# Side-chain edits in a minibinder against the sll0041 GAF domain

The target was the GAF domain of the putative methyl-accepting chemotaxis protein sll0041 from Synechocystis sp.: NSEQVFDIAAQEIRLALKADRVIVYRFDATWAGTVIVESVAEGYPKALGATIADPCFADSYVEKYRSGRIQATRDIYNAGLTPCHIGQLKPFEVKANLVAPINYKGNLLGLLIAHQCSGPRDWHQNEIDLFGQLTVQVGLAL

The starting design was an 80-residue minibinder: MKSRDEEVSDLFEELPENFLRLLLFFVRLLRPEESLEDVRREFLRELAKVEDPAFRREVEENFEKLLKEVRKFRRARARR

Predicted structure:
Amino acid sequence: NSEQVFDIAAQEIRLALKADRVIVYRFDATWAGTVIVESVAEGYPKALGATIADPCFADSYVEKYRSGRIQATRDIYNAGLTPCHIGQLKPFEVKANLVAPINYKGNLLGLLIAHQCSGPRDWHQNEIDLFGQLTVQVGLAL
Amino acid sequence: MKSRDEEVSDLFEELPENFLRLLLFFVRLLRPEESLEDVRREFLRELAKVEDPAFRREVEENFEKLLKEVRKFRRARARR
């Protein structure tokens, strides 16, 4: 029942933002991330169940998200990302992404992520603000 | 690594039924056909059933913050 609620939520977030994929990553004690919730538009690869225990997520990235920073990248191929990062995103056809931390009571539990796969995308501030507030609701339920 | 089903089960601890109903209200806020005022009124009616005052305040505060952001989001889309 809780799982169904999160599946519905991911779908509604995706539809509201007109994004191609919305996922929730859950971090374990080693800071490996697993995609535990996904809504994805037809025709794009599924990421559900993927586990990322990759050195691309250096400690500095964890600290950035622990502080509450939301990362909006309009075009991953022109954002100065490392080949390691691009290699992680390319199999899922990601062109733009919006990444917000799911913090609850001072603990970074995971990330809420939206992907645009159809092309680069400008993430407007009202979209970023809404996305950030949605992580609060997700964190409360986790 | 746990399987997807096992990880999902671990992360979705059993929640009280009334809390699950409250979560669905944030989903309804995202639907463009829903009246925000109707959703808020129904949310407050369900929230009144929550016995723990501290939890009730936390949930209400988070809902109102989300509602504020949804209003801004809808206004921005209407102007396009």

The site was a largely helical surface. The binder's first helix laid Phe19, Leu23, Val27 and Leu30 along a nonpolar stretch that included target Val5, Ile8, Ala9, Leu134 and Leu140. From its third helix, Leu66 and Phe73 met target Leu134 and Leu130, respectively. Binder Arg31, Lys72 and Arg77 formed salt bridges with target Glu12, Asp129 and Glu127, in that order. All structures and binding outcomes here were predicted by a model, not measured.

1. Arginine in place of binder Pro16, with glutamine in place of Arg80, ranked higher than the start and became the running best. The proline had made no lasting contact, whereas Arg16 hydrogen-bonded to target Ser2. Removing a proline may also have steadied the first helix. Position 80 only grazed target His124 before and after, though the two edits were not tested apart.

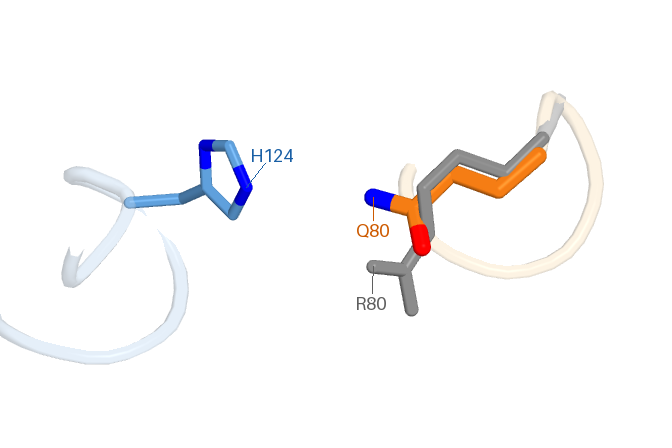
Glutamine in place of binder Arg80 beside target His124, with the old side chain gray, the new one orange and the target blue. Here and below, any dashes link polar atoms that lie close in one sampled model; the text follows the consensus of the predictions, so the two can differ.

2. Leucine in place of Val27 and arginine in place of Lys65 came out about level with the running best, and neither was kept. The leucine met the same target residues as the valine, Ile8, Ala9 and Glu12, and the arginine lay against target Gln133 as the lysine had. Both preserved the chemistry without reaching anything new.

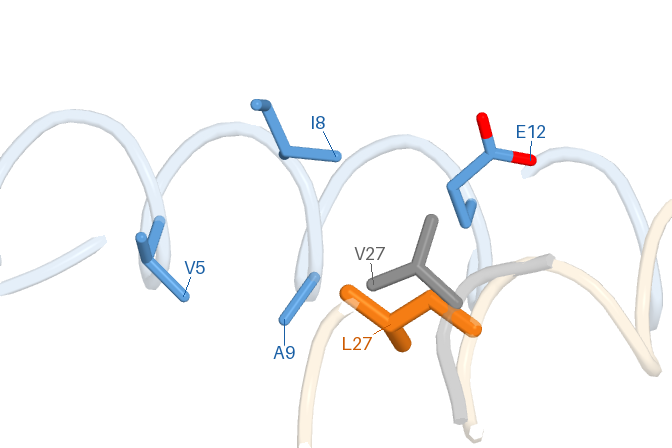
Leucine in place of binder Val27, with target Val5, Ile8, Ala9 and Glu12.

3. With tyrosine in place of Phe26, histidine in place of Leu30 and asparagine in place of Arg31, the design ranked far lower. It could not be placed reliably on the target, so only the old contacts offered clues. Leu30 had sat among target Ile13, Ala16, Leu130 and Leu134, Phe26 had touched target Ala9, Leu134 and Gln137, and Arg31 had paired with target Glu12. Adding polar groups to a greasy patch while removing a salt bridge was probably too costly.

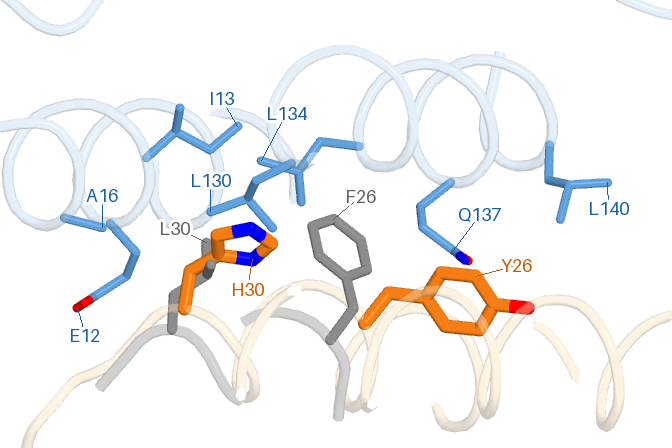
Histidine and tyrosine in place of binder Leu30 and Phe26, overlaid on the earlier pose, with target residues including Ile13, Leu130, Leu134 and Gln137.

4. Glutamate in place of Asn18 and lysine in place of Leu24 came out ahead in the prediction, and both were carried forward. Position 18 had no steady partner in either form, and Lys24 gave up the leucine's contact with target Val5. Binder Phe73 picked up target Asn126, but the contacts did not really explain the gain. Charged residues may simply have suited these positions on the helix.

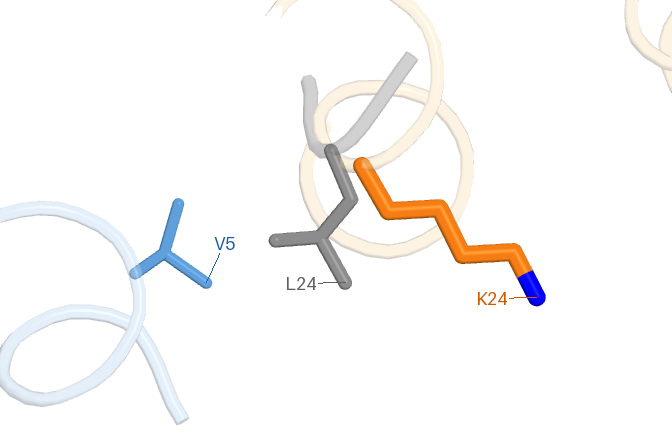
Lysine in place of binder Leu24, with target Val5.

5. Threonine in place of Arg16, together with serine in place of Ala76, fell far behind the running best. Ser76 added a hydrogen bond to target Asn126, but Thr16 lost the arginine's light touch on target Ser2 and Ala141, and the salt bridge from binder Arg77 to target Glu127 disappeared. Both new residues favor helices less than those they replaced, which may have contributed. An extra hydrogen bond was no guarantee of a better design.

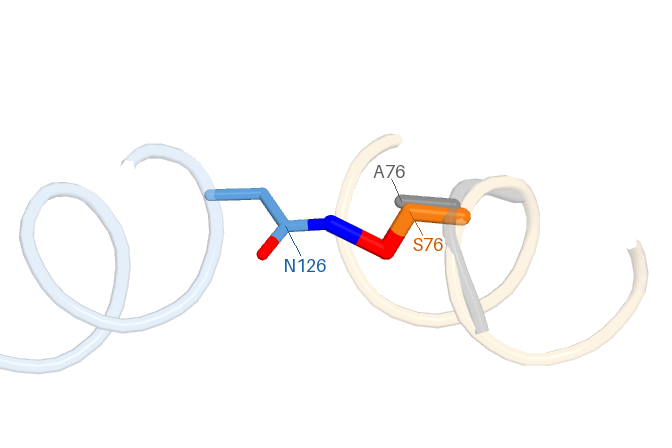
Serine in place of binder Ala76, with target Asn126.

6. Valine in place of Arg16, tyrosine in place of Phe26 and arginine in place of Glu69 ranked far lower, with no trustworthy docked arrangement. Glu69 had sat near the like charge of target Asp129, so arginine looked reasonable there, although it also had to fit against target Leu130 and Gln133. Tyr26, which added a hydroxyl to the ring that had met target Gln137, had now appeared in two heavy losses, but never alone.

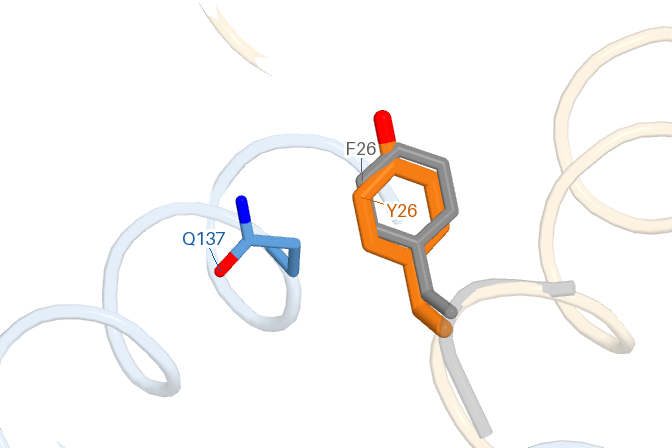
Tyrosine in place of binder Phe26, overlaid on the earlier pose, with target Gln137.

7. Methionine in place of Leu20 and arginine in place of Lys65 left the ranking about the same, so the running best stood. Met20 kept target Ser2 and also reached Ala141, while position 65 only brushed target Gln133 either way. Binder Leu30 lost touch with target Leu130, perhaps offsetting the methionine's longer reach.

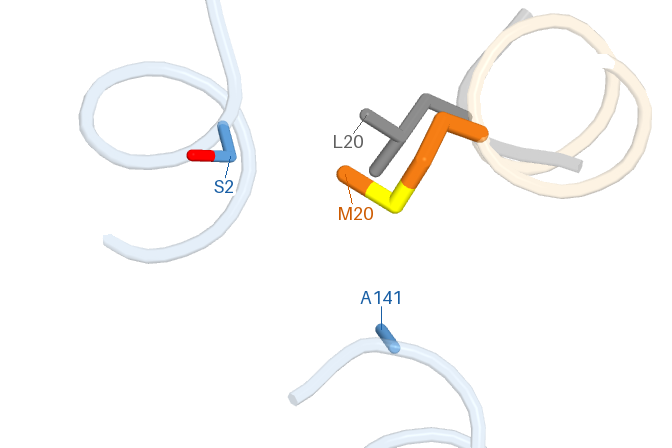
Methionine in place of binder Leu20, with target Ser2 and Ala141.

8. A variant with methionine in place of Phe12, histidine in place of Lys72 and arginine in place of Phe73 came out far behind, and its position on the target was uncertain. Phe73 had lain among target Ala16, Leu17, Asn126, Glu127 and Leu130, a partly nonpolar hollow that probably suited a ring better than a charge. The variant also removed the lysine paired with target Asp129 and the ring resting on target Leu140, so the blame could not be apportioned.

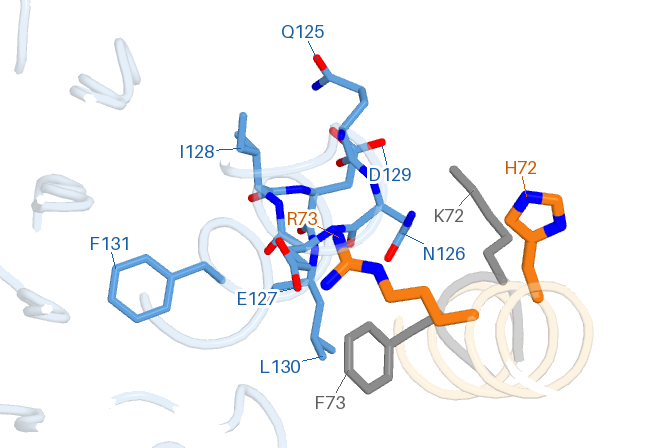
Arginine and histidine in place of binder Phe73 and Lys72, overlaid on the earlier pose, with target Gln125 through Phe131.

9. Alanine in place of Ser9 and lysine in place of Glu14 ranked lower. The serine had rested against target Tyr104 and Lys105, and in this model the alanine did not. Position 14 had no regular contact, but reversing its charge may have made this part of the helix less welcoming to target Lys105.

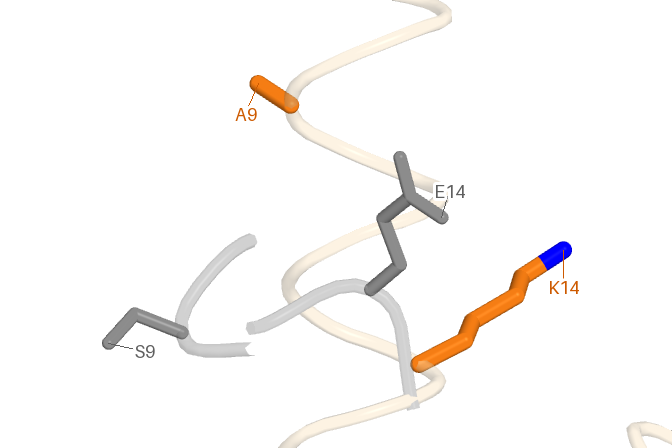
Alanine and lysine in place of binder Ser9 and Glu14, with the old binder overlaid on the new pose and no target residue near enough to draw.

10. Methionine in place of Phe19, paired with isoleucine in place of Arg31, came out behind in the prediction. Met19 still covered target Leu140 and Ala141. Ile31 still touched target Glu12 but could not pair with its charge. The lost salt bridge was the most visible explanation, though trading a rigid ring for a flexible chain may also have mattered.

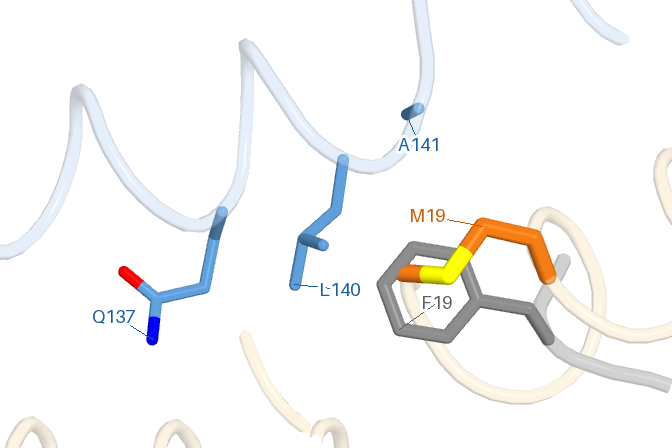
Methionine in place of binder Phe19, with target Gln137, Leu140 and Ala141.

11. Proline in place of Arg31 and aspartate in place of Glu37 ranked far lower and gave no dependable model of the complex. Glu37, on the second helix, had not engaged the target, so suspicion fell on position 31. Proline removed the charge facing target Glu12 and may also have distorted the loop just after binder Leu30.

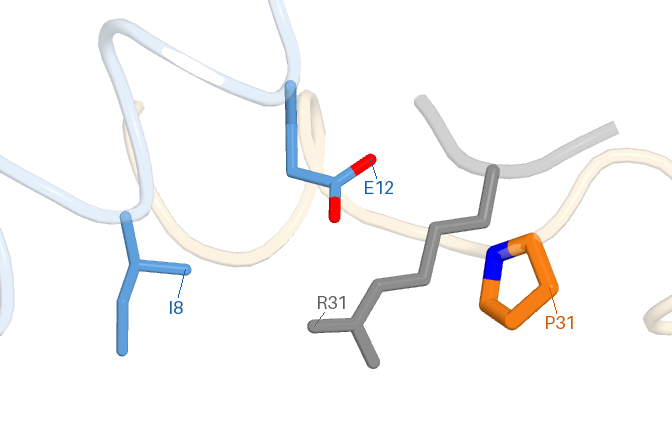
Proline in place of binder Arg31, overlaid on the earlier pose, with target Ile8 and Glu12.

12. Leucine in place of Val27, this time alone, ranked higher and joined the running best. The valine had by now been touching target Ala9 and Glu12, whereas the leucine met Ile8 and Ala9, plausibly a better nonpolar match. The gain came despite a lost backbone hydrogen bond between binder Asn62 and target Gln137. In trial 2 the valine had already reached Ile8, which may be why leucine offered little there.

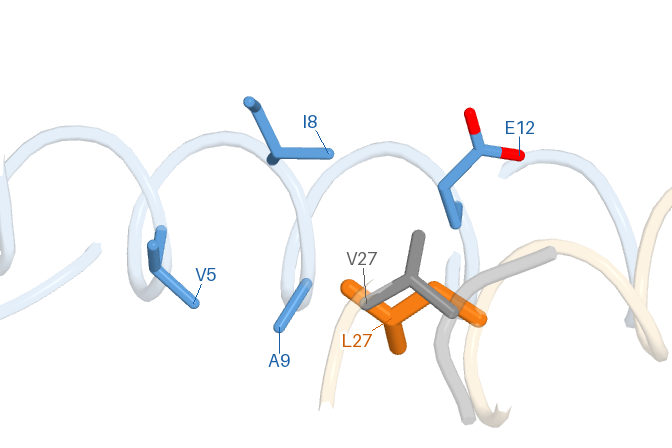
Leucine in place of binder Val27, beside target Val5, Ile8, Ala9 and Glu12.

13. Leucine in place of Lys24 and arginine in place of Lys65 finished roughly even with the running best and were not kept. Leu24 restored packing against target Val5, and Arg65 only skimmed target Gln133. Meanwhile binder Ser9 lost target Tyr104 and Lys105, and binder Asp10 lost its salt bridge to that lysine, so the changes may have cancelled.

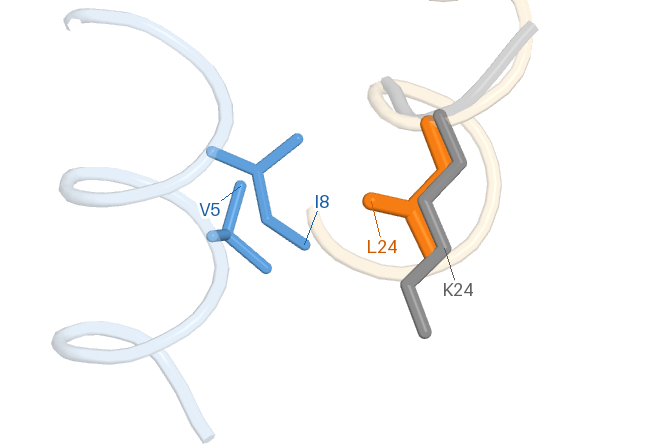
Leucine in place of binder Lys24, with target Val5 and Ile8.

14. Alanine in place of Ser9, histidine in place of Leu15 and arginine in place of Lys65 came out ahead, and all three were carried forward. Here binder Ala9 stayed against target Tyr104 and Lys105, unlike in trial 9, so alanine itself was compatible with that contact. His15 had no consistent partner, and Arg65 remained at the fringe of target Gln133. Binder Asn62 gained a hydrogen bond to target Gln137, which may have helped, but no single edit could be credited.

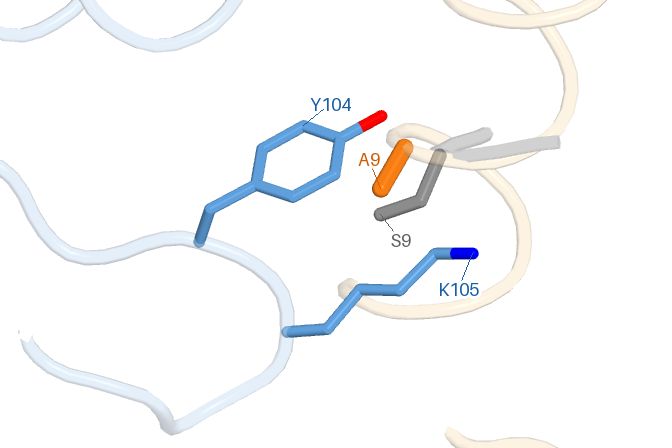
Alanine in place of binder Ser9, with target Tyr104 and Lys105.

15. With tyrosine in place of both Phe12 and Arg65, the ranking hardly moved and the running best stood. Tyr12 lay on target Leu140 as the phenylalanine had, suggesting that either ring served. Tyr65 sat more fully against target Gln133, but binder Leu66 lost its own contact with that residue.

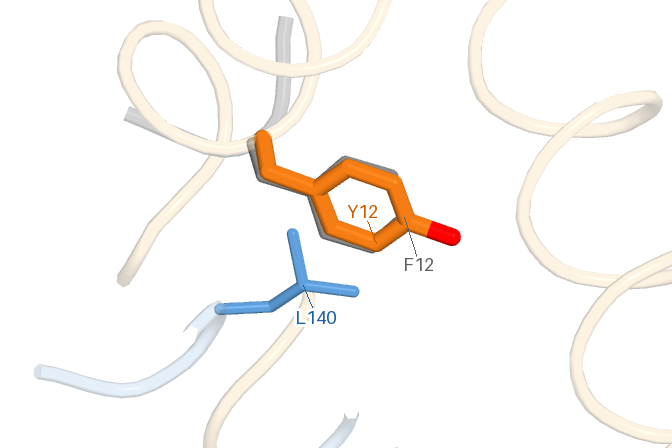
Tyrosine in place of binder Phe12, with target Leu140.

16. Lysine in place of both Arg4 and Arg65 ranked about level and was not adopted. Position 4 made no persistent contact with either side chain. Lys65 settled against target Gln133, while binder Asn62 lost its hydrogen bond to target Gln137, which suggested that this bond was not decisive by itself.

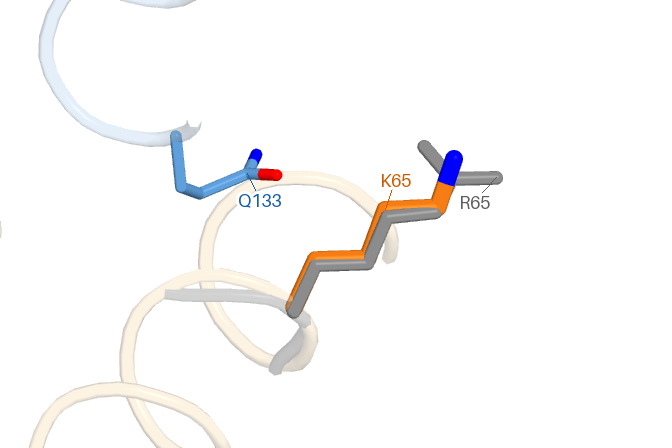
Lysine in place of binder Arg65, with target Gln133.

The best design overall came from trial 14: MKSRDEEVADLFEEHREEFLRLLKFFLRLLRPEESLEDVRREFLRELAKVEDPAFRREVEENFERLLKEVRKFRRARARQ

It differed from the start by Ala9, His15, Arg16, Glu18, Lys24, Leu27, Arg65 and Gln80. It ranked far higher than the start, and its interface was predicted with confidence.

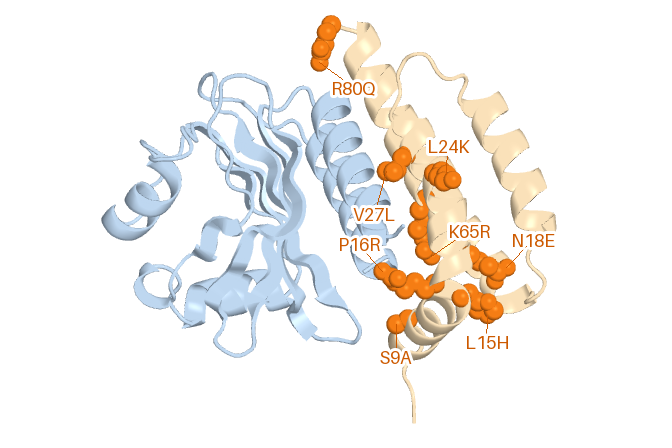
The whole final complex, with the target pale blue, the binder pale orange and the side chains that differ from the start as orange spheres.

The predictions favored a continuous nonpolar face on the binder's first helix. That meant an aromatic ring at position 12 against target Leu140, Phe19 over target Leu140 and Ala141, Leu23 on target Val5, Phe26 against target Gln137, and Leu30 among target Ile13, Leu130 and Leu134. Leucine at 27, reaching target Ile8 and Ala9, was the only edit shown to help on its own. On the third helix, Leu66 and Phe73 extended the packing to target Leu134, Leu17 and Leu130.

Around that core, the favored design matched charges: binder Arg31 with target Glu12, binder Lys72 with target Asp129, and binder Asp10 and Glu13 with target Lys105. Binder Arg16 and Arg77 hydrogen-bonded to the target backbone at Ala141 and Ala16, respectively, while position 65 tolerated lysine, arginine or tyrosine. The predictions ran against variants that put more polar side chains at binder positions 26, 30 or 73, removed Arg31, or placed a β-branched residue at 16, although each of those warnings came from edits made in combination.